How does a binder grip a surface where greasy side chains lie among charges? This site on a CesT family type III secretion system chaperone from Noviherbaspirillum offers aromatic and aliphatic residues on its strands, alongside acids and an arginine. Our nanobody has to cover the former while leaving the latter with partners or water. Every structure and binding outcome here is computed rather than measured.

Target: MTETEFKNLCRQLSQSLGQADCESLGTSGRVQIDGIDLALFFDEQDSPDVLYCYVDMGPIPEESRLSAWEQLLVMNLLSGAKTNGVYSLDPASGHGLFVVHFMLPEKIEPETLAAAFRIYAQQAKAFQASLQEDADGGGMAGAAVSERAQFFNGMA

Starting nanobody: QVQLVESGGGLVQPGGSLRLSCAASGFEIRYYNMAWFRQAPGKEREGVSWLNRFIGKATYVDSVKDRFTISRHNANNTVYLQMNMLKPEDTAIYYCAATSPFGRNIDPDEAAYWGQGTQVTVSS

The two are predicted to dock like this:
């Protein structure tokens, strides 16, 4: 994919996502969907066949850090072949992160990418909601730990 | 404690060269988009150059392209700006910054850490 094709793709994506400004995504590489920040990165010289997508899963409260980190790792295990992305952490911000690499992005319909991005935004919102529930209830925090223990026992 | 310390500024004649250094402590530079900004007298701070934290690609504003080279040494936790063919218009305070945006552009409003700056003066 060329830089020109990338900017055209970003314009079409912005239109499919209902953005009023259809030009800034190709320049900034940033878009927000339902309050969730996503970023695109493309470099014709380094990786002409790859579109990088980063989804900000939001802040992780210190009191939930260990369980949230385990949840992200377990989500990677359980995703299987259903996703081409990886749950991770941004070491600079401490936020949860979902990373997706789209191969041969010029062959992907913009509407398909837009639909995928809406799903990623919903997943990020669900992850944040699960952290809030764990933080609000001591008993719920204990239940979350118990569910993880049952999961690991089932794998052994 | 997080700290960025710039050095290597000074007075130089037009056509000369300087090498700026930015030593980081309290965090690892490989996790950030490391950037150089500058502020000339009476002007707003502007981006000069930055390194993408994921692929290490250097980006330059047009006014310094082919004259300036940004680089990093992760083992020494230090970022450099090699400035060649200096012009009087390059006179400014140069700031090192650690930024973390994922997009394609640097944003000074998203910088997590700033150095105190080093003066570069280009005059005959």
């Amino acid at each position: 994919m060329t830089e020109t094709e990338f900017k055209n793709l970003c314009r079409q994506l912005s239109q499919s996502l209902g953005q009023a400004d259809c030009e800034s995504l190709g320049t900034s590489g940033r878009v927000q969907i339902d309050g969730i920040d996503l970023a695109l990165f493309f470099d014709e010289q380094d990786s002409p066949d790859v579109l990088y997508c980063y989804v900000d899963m939001g802040p992780i409260p210190e009191e939930s850090r260990l369980s949230a980190w385990e949840q992200l790792l377990v989500m990677n295990l359980l995703s299987g072949a259903k996703t081409n992305g990886v749950y991770s952490l941004d070491p600079a911000s401490g936020h949860g992160l979902f990373v997706v690499h789209f191969m041969l992005p010029e062959k992907i319909e913009p509407e398909t990418l837009a639909a995928a991005f809406r799903i990623y935004a919903q997943q990020a919102k669900a992850f944040q909601a699960s952290l809030q529930e764990d933080a609000d209830g001591g008993g719920m925090a204990g239940a979350a730990v118990s569910e993880r223990a049952q999961f690991f026992n089932g794998m052994a | 404690q997080v700290q960025l310390v710039e050095s290597g500024g000074g007075l130089v004649q037009p056509g000369g060269s300087l090498r700026l250094s930015c030593a980081a402590s309290g965090f690892e530079i490989r996790y950030y988009n490391m950037a150089w900004f500058r502020q000339a007298p009476g002007k707003e701070r502007e981006g000069v150059s930055w390194l993408n934290r994921f692929i290490g690609k250097a980006t330059y504003v047009d006014s310094v392209k082919d004259r300036f080279t940004i680089s990093r040494h992760n083992a020494n936790n230090t970022v450099y700006l090699q400035m060649n063919m200096l012009k009087p218009e390059d006179t400014a305070i140069y700031y090192c910054a650690a930024t973390s945006p994922f997009g394609r552009n640097i944003d000074p409003d998203e910088a997590a850490y700033w150095g105190q700056g080093t003066q570069v003066t280009v005059s005959s």

Numbering is sequential along each chain and follows no antibody scheme. Each trial mutates the template, the best design so far.

Trial 1. Claim: G103I/D107G makes a better predicted binder than the template. Agree or disagree?

Prediction: Disagree; it binds far worse. In CDR3, G103 grazes target S28 to R30 and A39 to F41, while D107 has no steady partner. The variant cannot be placed reliably. Isoleucine may crowd the site, or the new glycine may loosen the loop.

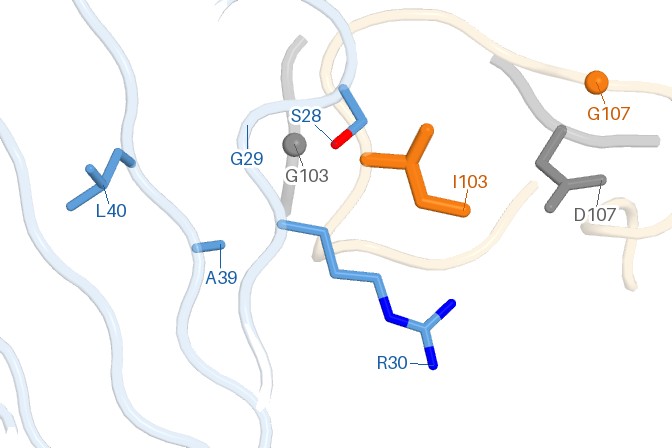
G103I/D107G near target S28, G29, R30, A39 and L40, with old side chains gray, new ones orange and target residues blue. The close-ups each come from a single predicted structure, whose polar contacts are dashed; a bond that most other predictions lack is treated as absent in the text.

Trial 2. True or false: I55N/R104I would boost predicted affinity.

Prediction: False; affinity falls sharply. I55 in CDR2 rests against target F41, D43 and D46. R104 in CDR3 pairs with target E3 and hydrogen-bonds to the target backbone. No convincing complex forms with both replaced, and either mutation could be responsible.

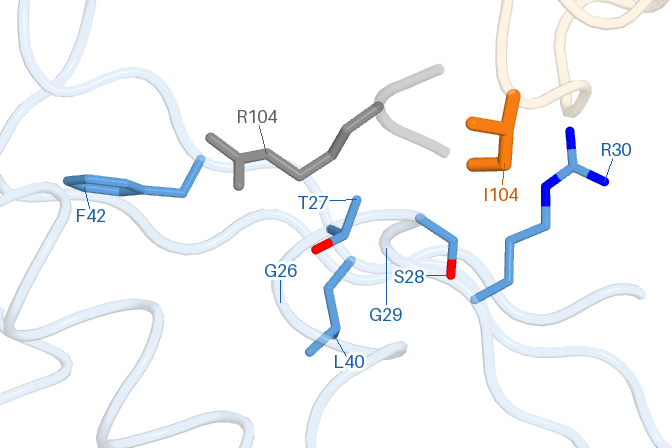
R104I overlaid on the earlier pose, near target G26 to R30, L40 and F42.

Trial 3. Does Y32I/E110D leave modelled binding intact?

Prediction: No, it severely impairs it. Y32 in CDR1 lies against target A92, and E110 in CDR3 forms a salt bridge with target R30. Both replacements are shorter and may miss their partners, but the variant's placement is too uncertain to tell.

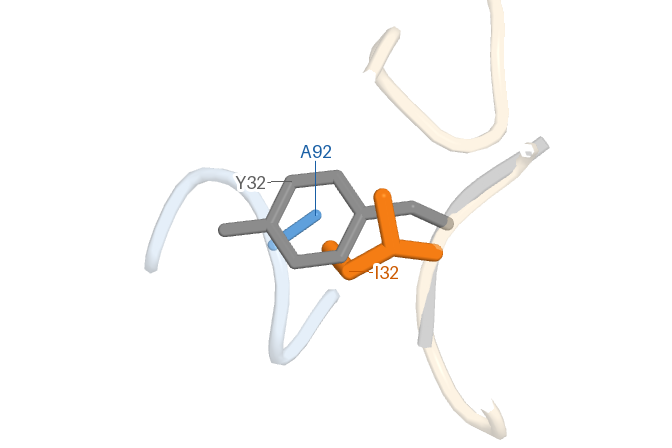
Y32I overlaid on the earlier pose, beside target A92.

Trial 4. Would F102L/R104F give us a better predicted binder?

Prediction: Yes, a better binder. In CDR3, L102 keeps target Y54 and L97 and trades D90 for D56. F104 retains a backbone hydrogen bond with target S28, giving up the E3 salt bridge but also a like charge near target K7. In CDR2, F54 gains target F41 and L97, and I55 gains Y52. Improved hydrophobic packing may explain the gain, and both mutations enter the template.

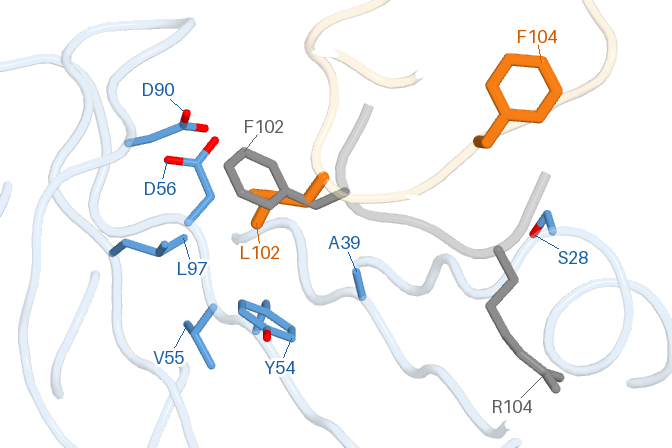
F102L/R104F, with the old binder overlaid on the new pose, near target S28, Y54, D56, D90 and L97.

Trial 5. What is your estimate: does Y31R/L102R improve, impair or maintain binding?

Prediction: Likely impairs, and greatly. Y31 in CDR1 leans on target P91, and binder L102 on target Y54 and L97. The variant finds no dependable binding position, perhaps because charged arginines suit these nonpolar contacts poorly.

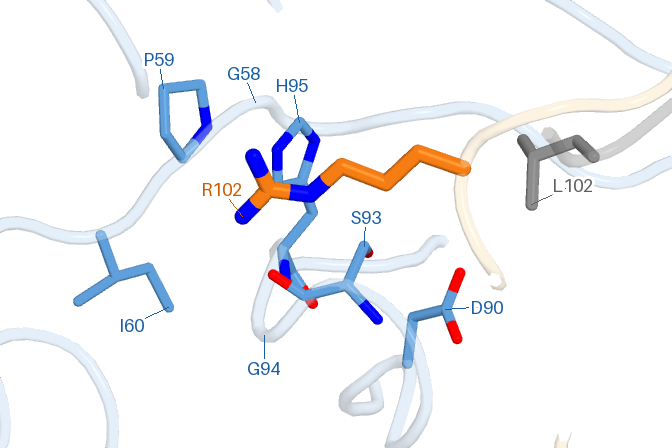
L102R overlaid on the earlier pose, near target G58 to I60, D90 and S93 to H95.

Trial 6. Plainly, does P101S/N105G help or harm binding?

Prediction: It helps. In CDR3, serine only brushes target R30, as proline did, and glycine reduces the contact with target S28. Binder L102 also loses target Y54. These contacts do not explain the gain, though a more flexible loop might settle better. We carry both mutations forward.

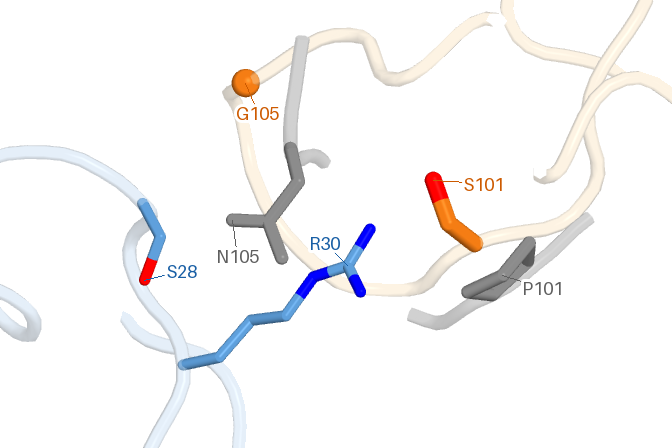
P101S/N105G near target S28 and R30.

Trial 7. Claim: I55M/F104Q is predicted to outperform the template. Agree or disagree?

Prediction: Disagree; it is about equal. Methionine preserves the packing against target F41 and Y52. Glutamine adds hydrogen bonds to the backbone of target L40 and F42, while binder F54 loses target F41 and L97. Gains and losses may cancel, and the template stands.

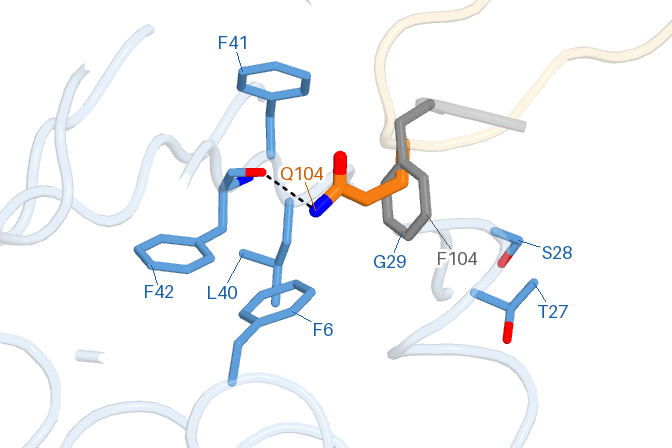
F104Q near target F6, T27 to G29 and L40 to F42.

Trial 8. True or false: F54V would raise computed affinity.

Prediction: False; affinity goes down. The binder's phenylalanine spans target F41, Y54 and L97, whereas valine reaches only the first two. Nearby, binder I55 loses target F41, and binder K57 loses its bonds to target E3 and F42. Valine seems too small to seat CDR2 as well.

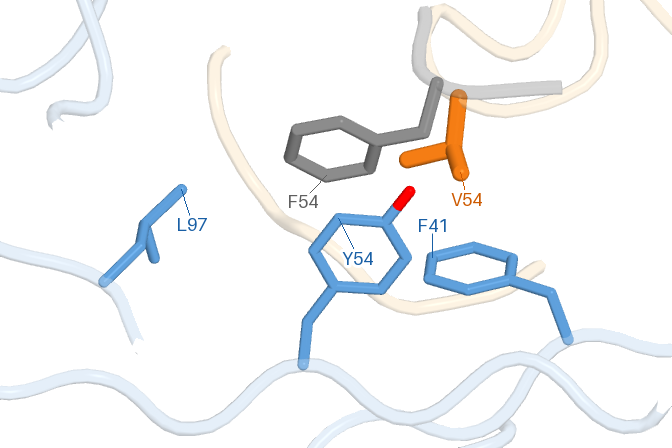
F54V beside target F41, Y54 and L97.

Trial 9. Does F54K leave predicted binding intact?

Prediction: No, it impairs it badly. Lysine merely skims target Y54, abandoning F41 and L97, and binder F104 loses its backbone bond with target S28. Lysine has length, but its charge is presumably costly to bury in this hydrophobic patch.

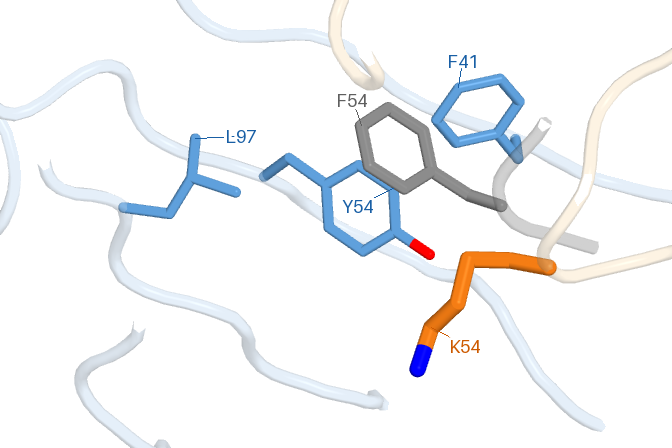
F54K beside target F41, Y54 and L97.

Trial 10. If we order N52S/F54L, should we expect a better binder?

Prediction: No, a worse one. In CDR2, serine scarcely reaches target F41, where asparagine made firm contact. Leucine holds target F41 and Y54 but, like valine, misses L97. Either loss of packing could contribute.

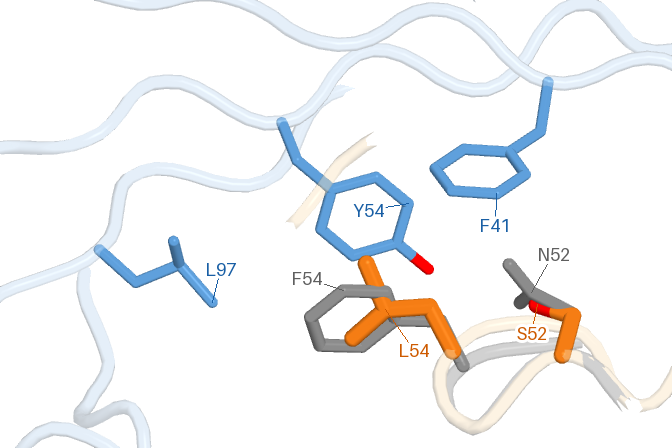
N52S/F54L near target F41, Y54 and L97.

Trial 11. Would you expect F54L/K57L to improve, impair or maintain binding?

Prediction: Likely impairs. Binder L54 again misses target L97. Binder L57 still touches target D43, but cannot make lysine's salt bridge to E3 or its hydrogen bond to the F42 backbone. Since F54L accompanies it, the cost of K57L alone is unknown.

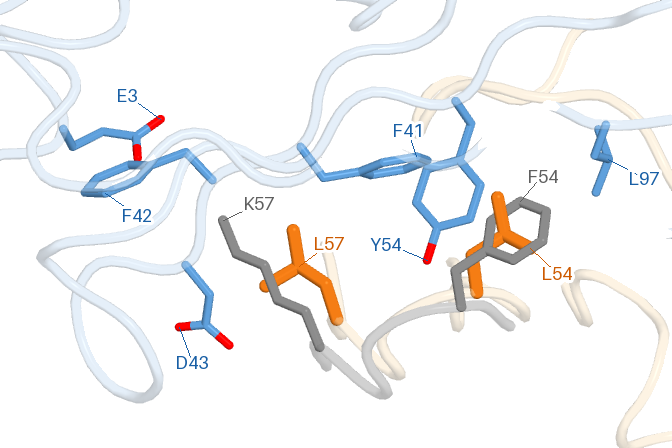
F54L/K57L near target E3, F41 to D43, Y54 and L97.

Trial 12. Does A58K/S101N help or harm binding?

Prediction: Neither, really. Position 58 in CDR2 has no lasting target contact with either side chain. Binder N101 sits more firmly against target R30 than serine does, apparently to little effect. We keep the template.

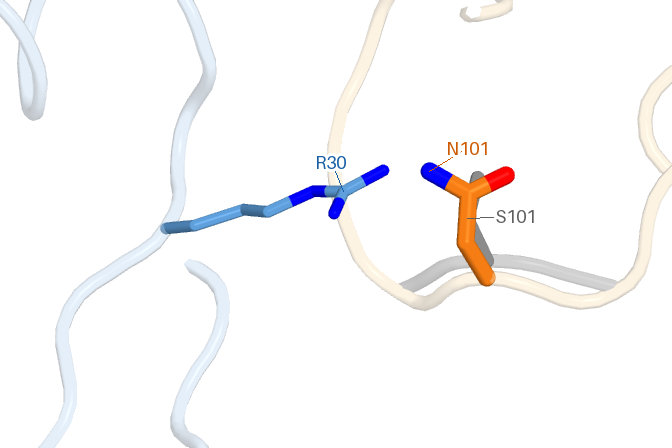
S101N beside target R30.

Trial 13. Claim: G103V makes a better modelled binder than the template. Agree or disagree?

Prediction: Agree, it binds better. Where glycine only grazed the surface, valine packs against target R30, A39 and F41. Binder L102 gains target D37, L38 and A39, although binder F104 lets go of target F6 and S28. Valine plausibly fills spare space, and it joins the template. The isoleucine tried here earlier was larger, came with D107G and sat in a different loop sequence, so that trial could not rule out a side chain.

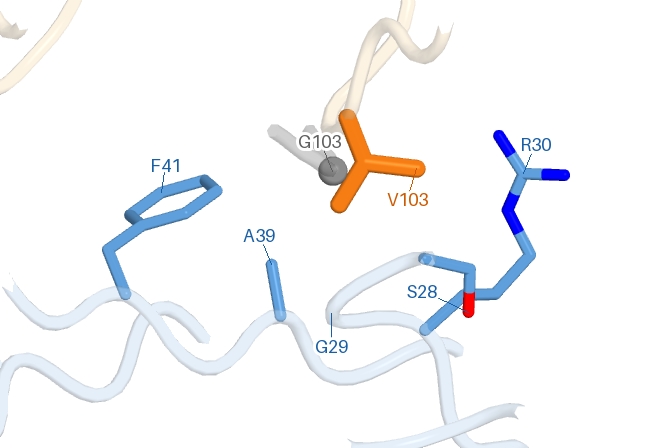
G103V near target S28, G29, R30, A39 and F41.

Trial 14. True or false: E28T/I106D would increase predicted affinity.

Prediction: True, affinity goes up. Neither position 28 in CDR1 nor 106 in CDR3 steadily contacts the target, before or after. Binder S100 gains target S93 and binder V103 loses target A39, which leaves the gain unexplained. Both mutations are kept.

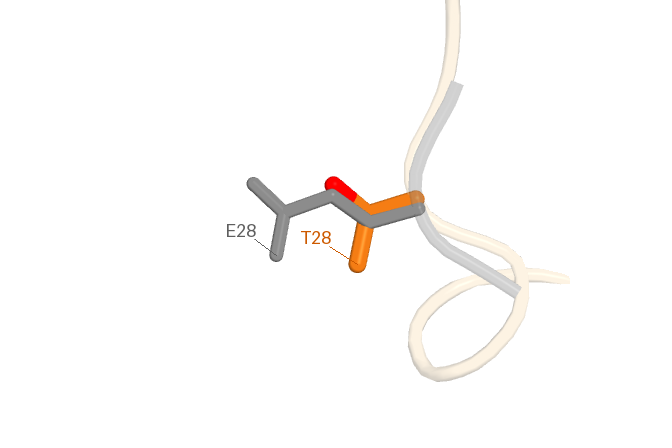
E28T, with no target residue close enough to draw.

Trial 15. What do you estimate for S100R/F104I: improved, impaired or maintained binding?

Prediction: Likely impaired. In CDR3, arginine keeps serine's contacts with target A92 and S93 and adds a hydrogen bond to the A92 backbone. Isoleucine loses phenylalanine's faint touch on target R30. Binder L102 loses target L38, while binder V103 gains target G29 and A39. These mixed changes offer no clear cause.

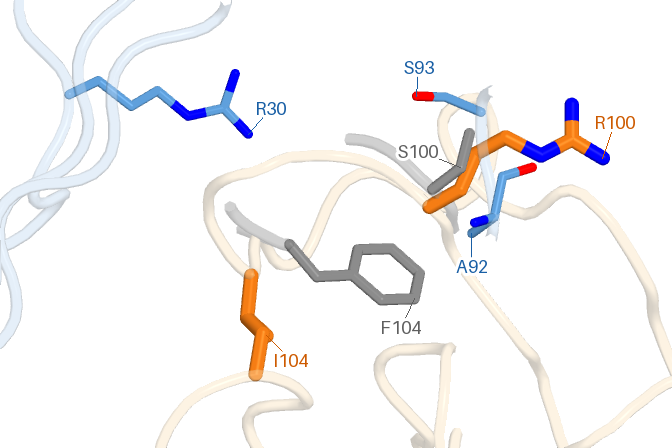
S100R/F104I near target R30, A92 and S93.

The best design is the template from trial 14, carrying E28T/P101S/F102L/G103V/R104F/N105G/I106D. It is predicted to bind far better than the start, with a confidently modelled interface.

Final nanobody: QVQLVESGGGLVQPGGSLRLSCAASGFTIRYYNMAWFRQAPGKEREGVSWLNRFIGKATYVDSVKDRFTISRHNANNTVYLQMNMLKPEDTAIYYCAATSSLVFGDDPDEAAYWGQGTQVTVSS

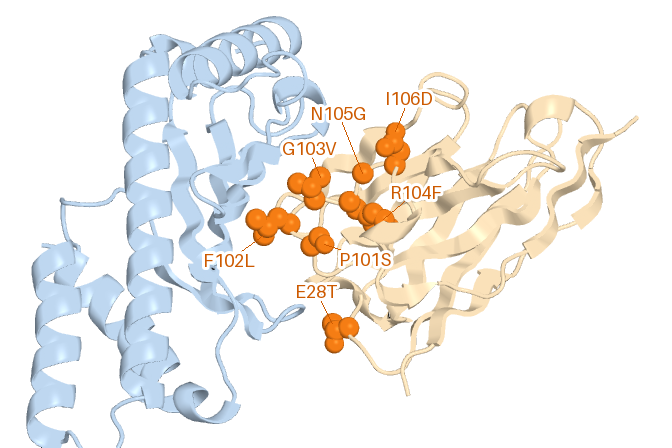
The final complex, with the target pale blue, the binder pale orange and side chains that differ from the start as orange spheres.

So what does this target want? The predictions favor a hydrophobic center: binder F54 across target F41, Y54 and L97, a nonpolar residue such as I55 against target F41 and Y52, and aliphatic L102 and V103 over target L38, A39 and F41. Around it, the favored design pairs binder R53, K57 and E110 with target D90, E3 and R30, respectively, and rests binder Y31, Y32 and S100 on the target's P91 to S93 loop.

The predictions argue most clearly against shrinking binder F54 or giving it a charge. From paired mutations only, they also caution against arginine at binder positions 31, 100 and 102, isoleucine at 103 and 104, asparagine at 55, and shortening Y32 or E110.